Substitutions in an antibody Fv directed at Arabidopsis cyclin-dependent kinases regulatory subunit 2

Target sequence: MGQIQYSDKYFDDTFEYRHVVLPPEVAKLLPKNRILSESEWRAIGVQQSRGWVHYAIHRPEPHIMLFRRPLNYQQEHQAQIAK

Starting Fv: VH: EVQLVQSGAEVKKPGASVKVSCKASGYTFTLLDYHWVRQAPGQGLEWIGGIDPEDSKAFYRRKFQGRVTMTADTSTSTVYMELSSLRSEDTAVYYCAREPPNTPDGYGYWGQGTLVTVSS VL: DVQVTQSPSSLSASVGDRVTITCRSSQSLLLDDDRYALSWYLHKPGKAPQLLIYEASNRESGVPDRFSGSGSGTDFTLTISSLQPEDFATYYCQQNLLYPSTFGQGTKVEIK

Co-folded model of the target and the binder:
């Protein structure tokens, strides 16, 4: 059974990013061509802290999920869960 | 399966610093945020701040900004909270806590607590 | 900052009683899809807090079904349907919508 693999973070001026590589048995659970809500990607076994958003589909390799969150997500009065 | 084990009780004088450790086991250390919460005698729970152990990015409640430092050591799966310029009102039990992996809300795992006593 | 206020501050009850504790937030705690960033904890002296309810109404694994949470928006309730001897403790609500995360002042449930 393969494990879910988590990349190191990478950044631009606005967001921090991470991609998550799903093993085949988990990747079967992905809806095709659809962004998952936080509840949905946690349900398939992705485990990471608050604020991460599945923001894009990596079409060449759909088993790779693309996540980002605002660099300021931990600042006071910022929402802890992005849309 | 997940356990958070904290360092032992400390007695400090006003003006000193204290560093409390919280060692995690039984789970991937770097993927989830760790938080610190304290309870002074006769008082409720107070959130102090948290840390993302992947990059040691810490975030603090404003009243502690400038006096608190949170760090992480991935080689030992340990997070630390250091509070400086201690005052008698900093006497409290200090808890580390972790976000649960399957919910964005609440703290499902807590350390046993560390009593810090500040007395002259 | 988001303030959460509990009521009552303390209560006396007997084993078997139904107990209701309320938590009011200074602003809506709505996340999405009728989820609310509100948690309930049980805290006994000398022990770490124990998560009872997350997202306002979901019972944490291993928590007895006599504990239930309800509410929406700014008004939330923890209900203990039939109080047991181990339930005499202080209860806290916590909002996690915005940093700083904040706890209610606590509700002490005592033996009558």
């Amino acid at each position: 059974m393969g494990q879910i693999q988590y990349s190191d973070k990478y950044f631009d001026d606005t967001f921090e990013y991470r991609h998550v590589v799903l093993p085949p048995e988990v990747a079967k659970l992905l809806p095709k061509n659809r962004i998952l809500s936080e509840s949905e990607w946690r349900a398939i076994g992705v485990q990471q802290s608050r604020g991460w958003v599945h923001y894009a589909i990596h079409r060449p390799e759909p088993h790779i999920m693309l996540f980002r969150r605002p660099l300021n997500y931990q600042q006071e009065h910022q929402a802890q869960i992005a849309k | 399966e997940v356990q958070l084990v904290q360092s032992g009780a400390e007695v400090k004088k006003p003006g000193a610093s204290v560093k409390v450790s919280c060692k995690a086991s039984g789970y991937t250390f770097t993927l989830l945020d760790y938080h610190w919460v304290r309870q002074a005698p006769g008082q409720g729970l107070e959130w102090i701040g948290g840390i993302d152990p992947e990059d040691s990015k810490a975030f603090y409640r404003r009243k502690f900004q400038g006096r608190v430092t949170m760090t992480a050591d991935t080689s030992t799966s340990t997070v630390y909270m250091e509070l400086s310029s201690l005052r008698s009102e900093d006497t409290a039990v200090y808890y580390c806590a972790r976000e649960p992996p399957n919910t964005p809300d609440g703290y499902g795992y807590w350390g046993q607590g560390t009593l810090v006593t500040v007395s002259s | 900052d988001v303030q959460v206020t509990q009521s009552p501050s303390s209560l006396s009850a007997s084993v078997g009683d139904r107990v209701t504790i309320t938590c009011r937030s200074s602003q809506s705690l709505l996340l999405d899809d009728d989820r609310y960033a509100l948690s309930w904890y049980l805290h006994k002296p000398g022990k770490a807090p124990q998560l009872l309810i997350y997202e306002a109404s979901n019972r944490e694994s291993g928590v007895p079904d006599r504990f239930s949470g309800s509410g929406s928006g700014t008004d939330f309730t923890l209900t203990i349907s039939s109080l047991q001897p181990e339930d005499f403790a202080t209860y806290y609500c916590q909002q996690n919508l915005l940093y700083p995360s904040t706890f209610g002042q606590g509700t002490k449930v005592e033996i009558k």

The target was cyclin-dependent kinases regulatory subunit 2 from Arabidopsis thaliana. The starting Fv covered a basic patch (K9, R18, R69), Y6, the Q47–R50 loop, and helical residues including E38, Q74 and Q78. All structures and binding effects described here were computed, not measured. Binder residues carry H: (heavy chain) or L: (light chain), target residues have no prefix, and numbering is sequential along each chain.

1. H:F59→H/L:L31→V/L:Y99→H replaced two aromatics resting against Q74 and a leucine without steady contact. In the computational screen, the set was predicted to leave binding about unchanged. Both histidines packed against Q74 and hydrogen-bonded to it, suggesting that smaller polar rings could serve here. The start remained the running best.

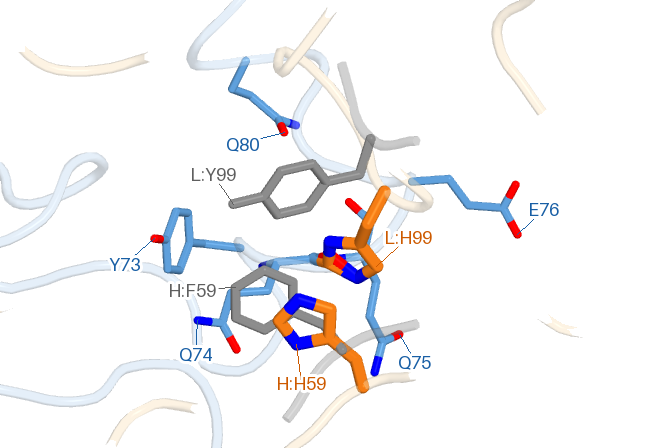
L:Y99→H and H:F59→H beside Q74 and Q75, with old side chains gray, new ones orange and target residues blue. Here and below, any dashes link polar atoms that lie close in one sampled model; the discussion ignores those that don't recur across predictions.

2. In H:D55→S/H:P104→D/L:L97→I, the aspartate had paired with K9, the proline had lain against E38 and R50, and the leucine had lacked a steady partner. Modelled binding was weaker than that of the running best. No reliable pose emerged, but losing a salt bridge or placing an acid near E38 may have contributed.

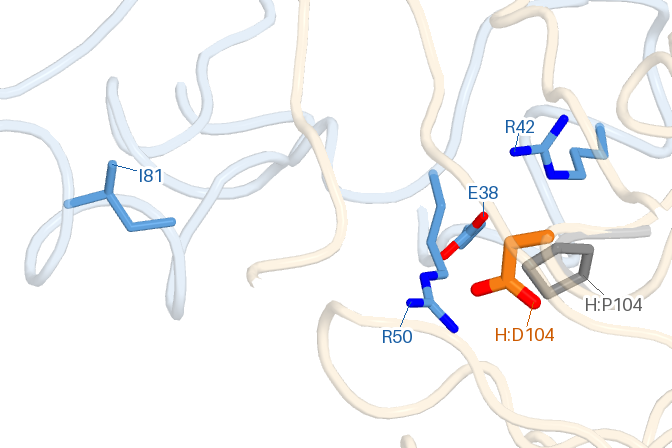
H:P104→D with E38, R42 and R50.

3. Of the residues replaced in H:Y34→F/H:G106→A/L:L98→G, only the leucine had a steady contact, with Q78. Here the substitutions raised predicted binding and were carried forward. L:G98 only grazed R50 and H77, the other two remained out of steady contact, and H:L31 gained packing against Q47. These contacts did not clearly explain the gain.

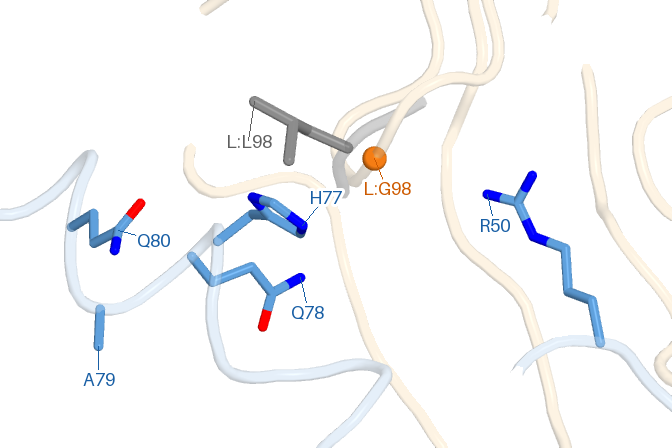
L:L98→G with R50, H77 and Q78.

4. L:N96→G changed a CDR-L3 residue that hydrogen-bonded to R50 through both backbone and side chain. Under this substitution, computed affinity went down slightly. Only the backbone bond survived, suggesting a modest contribution from the polar side chain.

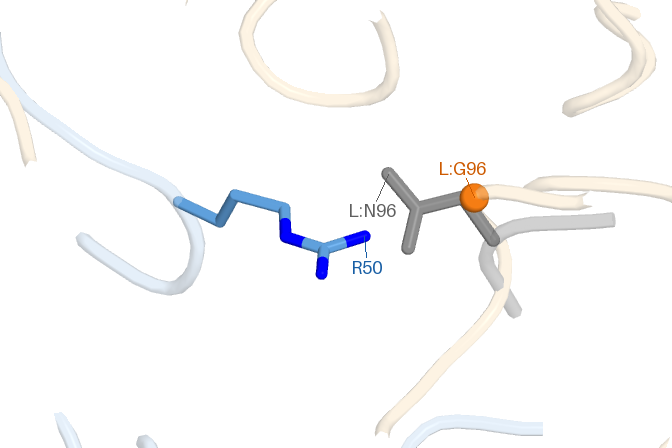
L:N96→G beside R50.

5. H:D52→H/H:N102→L/L:D33→E replaced an aspartate bridging K9 and R69, and residues that brushed R42 and S37–S39, respectively. The variant was predicted to be a weaker binder than the running best. It could not be placed with confidence; removing an acid from the basic patch was a plausible cause.

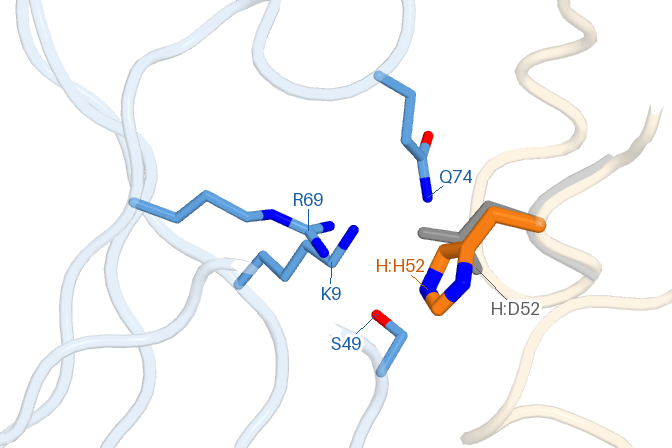
H:D52→H with K9, S49, R69 and Q74.

6. H:P104→Y/H:D105→W/L:D33→K/L:P100→M replaced a proline packed against R42 and R50, and three residues lightly touching R50, S37–S39 and I81, respectively. The screen predicted weakened binding. Both new aromatics met R50 and the methionine reached Q78, but the pose shifted and H:D52 lost its salt bridge to K9. The added bulk may have displaced useful contacts.

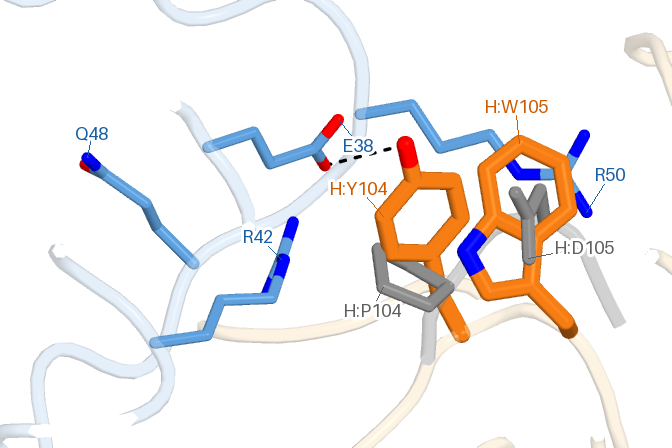
H:P104→Y and H:D105→W with E38, R42 and R50.

7. Before H:L31→Y/H:L32→Y/H:E54→Q/H:F59→H, the leucines contacted Y6 and Q47–S49, the glutamate paired with R18, and the phenylalanine lay against Q74. The variant's computed binding was far weaker than that of the running best. No dependable pose was obtained, so crowding by the tyrosines and loss of the charge facing R18 remained conjectures.

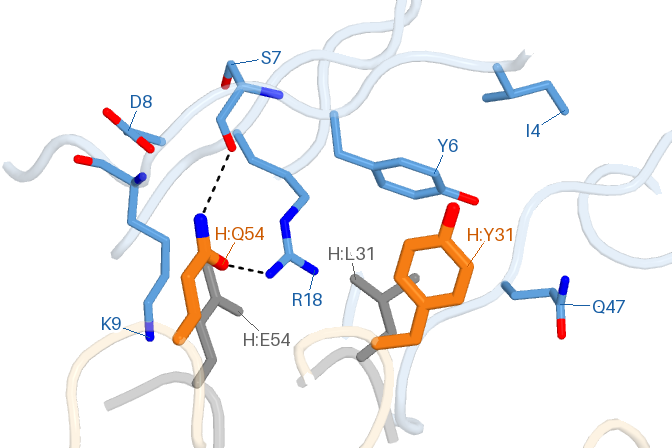
H:L31→Y and H:E54→Q with Y6, K9, R18 and Q47.

8. In H:D33→N/H:N102→Y/L:D34→G, the first residue had hydrogen-bonded to Q74, the second had grazed R42, and the third had made no steady contact. Here predicted binding stayed about level, and the set was not retained. H:N33 kept the bond to Q74, which apparently needed no charge, while the tyrosine still only skimmed R42.

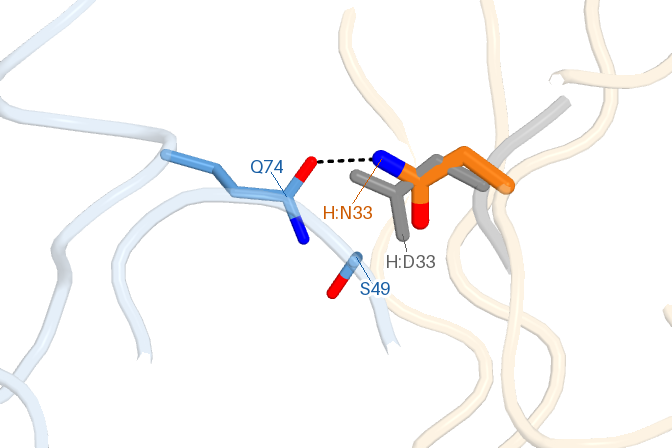
H:D33→N with S49 and Q74.

9. H:N102→L alone changed the CDR-H3 residue at the edge of R42. Under this substitution, expected affinity held roughly steady, and the running best was unchanged. The leucine packed against R42, but H:L31 lost contact with Q47, possibly offsetting any benefit.

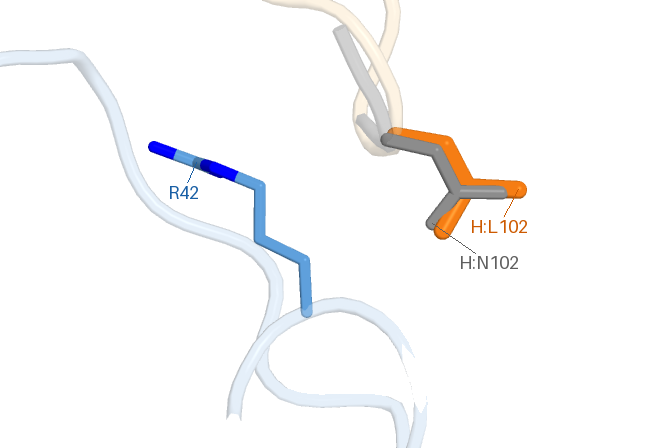
H:N102→L beside R42.

10. L:N96→D put an acid in place of the amide hydrogen-bonded to R50. This variant was a weaker binder in the model. It formed a salt bridge with R50, yet the cost of stripping water from a carboxylate may have outweighed that attraction. Together with trial 4, this suggested a preference for a neutral polar side chain.

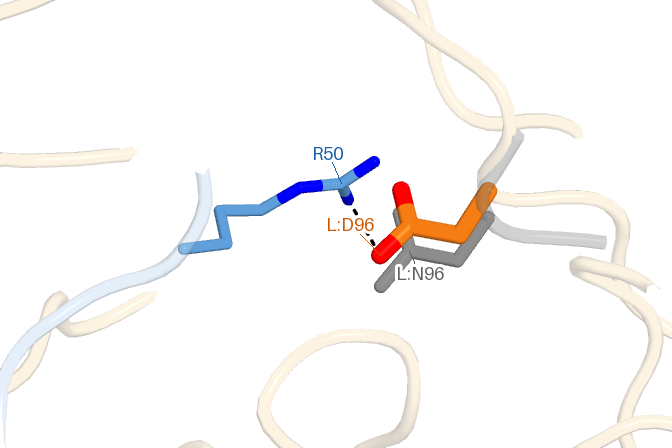
L:N96→D beside R50.

11. H:L32→T/L:D33→L/L:G98→L altered the leucine against Q48, the aspartate skirting S37–S39, and the glycine near R50 and H77. In the screen, the combination was predicted to weaken binding. Its pose was uncertain. Reduced packing at Q48 or the reversal of a trial 3 substitution could have contributed.

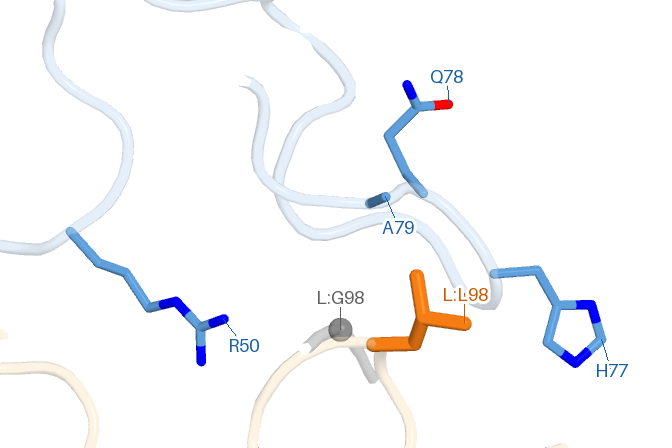
L:G98→L with R50, H77 and Q78.

12. H:N102→L/H:D105→Y/L:D33→E replaced residues in marginal contact with R42, R50 and S37–S39, respectively. Predicted binding was far stronger than that of the running best, which this variant replaced. H:Y105 packed against E38 and R50 and hydrogen-bonded to E38, while the other two made little or no contact. Tyrosine plausibly suited this site by offering a ring to arginine and a hydroxyl to glutamate, although it was not tested alone. Its two companions had also appeared in trial 5, pointing to H:D52→H as the likely liability there.

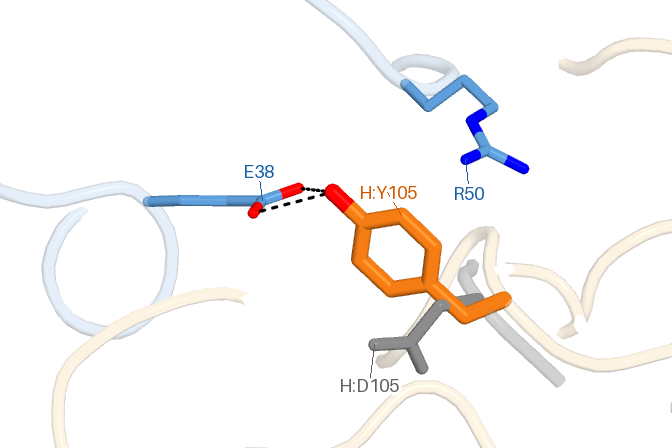
H:D105→Y with E38 and R50.

13. Before H:L31→W/H:D55→Y/H:A58→Q/L:L97→E, H:L31 contacted Y6 and S49, H:D55 paired with K9, H:A58 had no steady partner, and the L:L97 backbone bonded to R50. Here the substitutions sharply lowered computed binding. The pose moved, the tryptophan met Q47 instead of Y6, and both that salt bridge and the bond to R50 disappeared. Several losses probably added up.

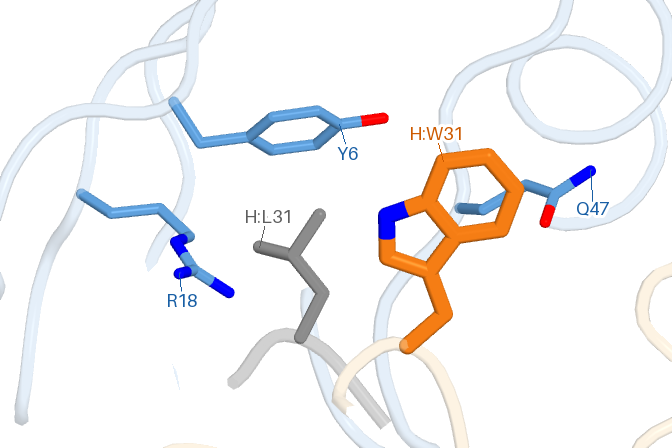
H:L31→W with Y6, R18 and Q47.

14. In H:K57→I/H:P101→A/L:Y36→N/L:N96→S, the lysine had bonded to the L71 backbone, the proline had rested on Q47, the tyrosine had lacked steady contact, and the asparagine backbone had bonded to R50. Under this set, predicted affinity went up, and it was carried forward. In a shifted pose, H:I57 lay along Q74, Q75 and Q78, and L:S96 added a side-chain bond to R50, although H:D52 lost K9. Better packing on the helix may have compensated, but no substitution was isolated.

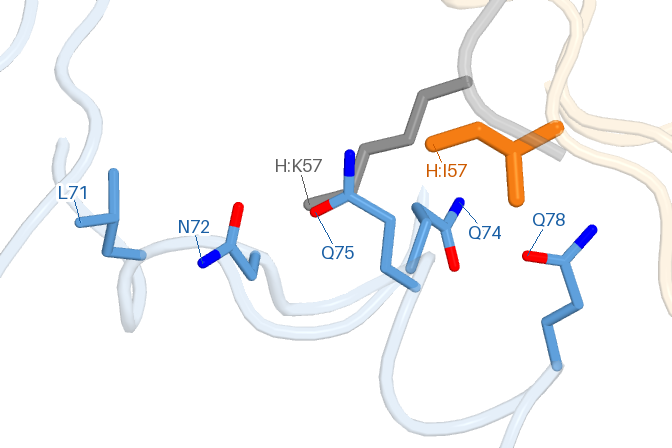
H:K57→I with L71, Q74, Q75 and Q78.

15. H:L31→M/H:I57→N/H:A101→Y/H:L102→E changed the leucine at Y6, the isoleucine on the helix, the alanine grazing R42 and Q47, and the leucine against R42 and A43. The variant was predicted to be a weaker binder. The methionine and tyrosine gained packing, but H:N57 made only a hydrogen bond to Q75 and H:E102 had no steady contact. Lost nonpolar packing was a possible reason.

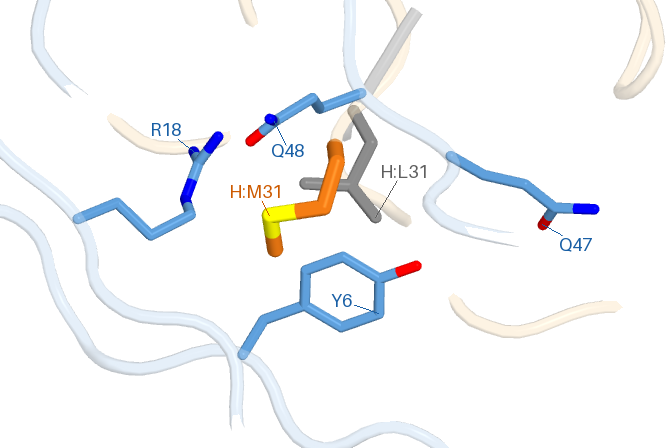
H:L31→M with Y6, R18 and Q48.

16. L:L97→K replaced a CDR-L3 leucine that only brushed R50. The screen predicted strengthened binding, and the substitution was kept. The lysine likewise made just glancing contact with R50; elsewhere, H:Q65 gained packing against Q78 and H:A101 against Q47. The lysine's own contacts did not explain the improvement.

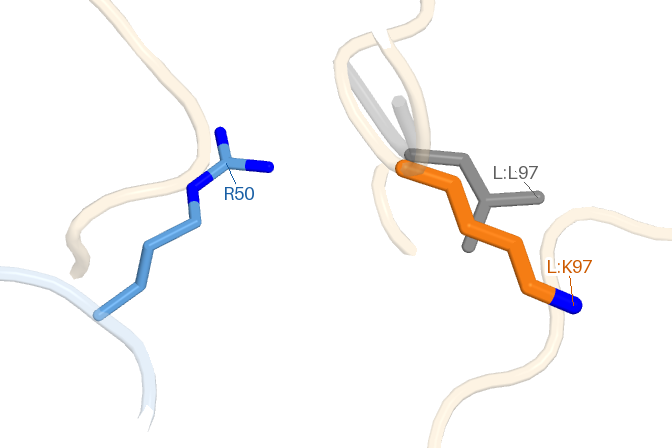
L:L97→K beside R50.

The overall best design combined the substitutions of trials 3, 12, 14 and 16. It had a confidently modelled interface and was predicted to bind far more strongly than the start.

Final Fv: VH: EVQLVQSGAEVKKPGASVKVSCKASGYTFTLLDFHWVRQAPGQGLEWIGGIDPEDSIAFYRRKFQGRVTMTADTSTSTVYMELSSLRSEDTAVYYCAREPALTPYAYGYWGQGTLVTVSS VL: DVQVTQSPSSLSASVGDRVTITCRSSQSLLLDEDRNALSWYLHKPGKAPQLLIYEASNRESGVPDRFSGSGSGTDFTLTISSLQPEDFATYYCQQSKGYPSTFGQGTKVEIK

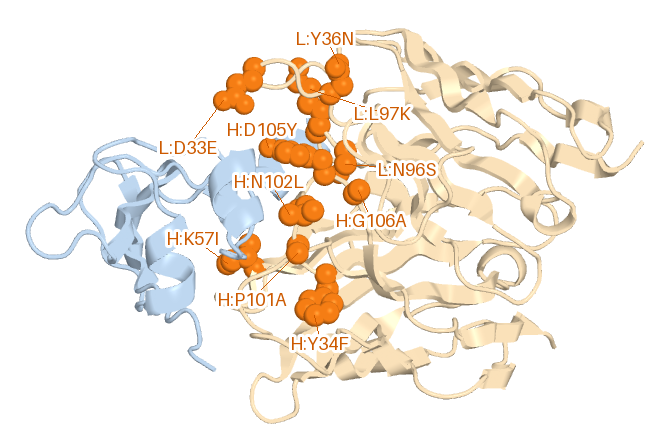
The final complex, with the target pale blue, the binder pale orange and side chains differing from the start as orange spheres.

The predictions favored CDR-H2 acids facing the basic patch: H:D52 at R69, H:E54 at R18 and H:D55 at K9. They also favored moderately sized nonpolar side chains, with H:L31 and H:L32 against Y6, Q47 and Q48, and H:I57 and H:F59 along the Q74–Q78 helix. Around R50, the preferred design placed the rings of H:P104, H:Y105 and L:Y99, a neutral hydrogen-bonding residue at L:96, and lysine at L:97.

Single substitutions argued against aspartate and, more mildly, glycine at L:96. Less directly, combined substitutions argued against removing the CDR-H2 acids, placing large aromatics at H:31, or replacing H:L32 or H:P104. An added salt bridge or extra packing did not by itself ensure stronger predicted binding.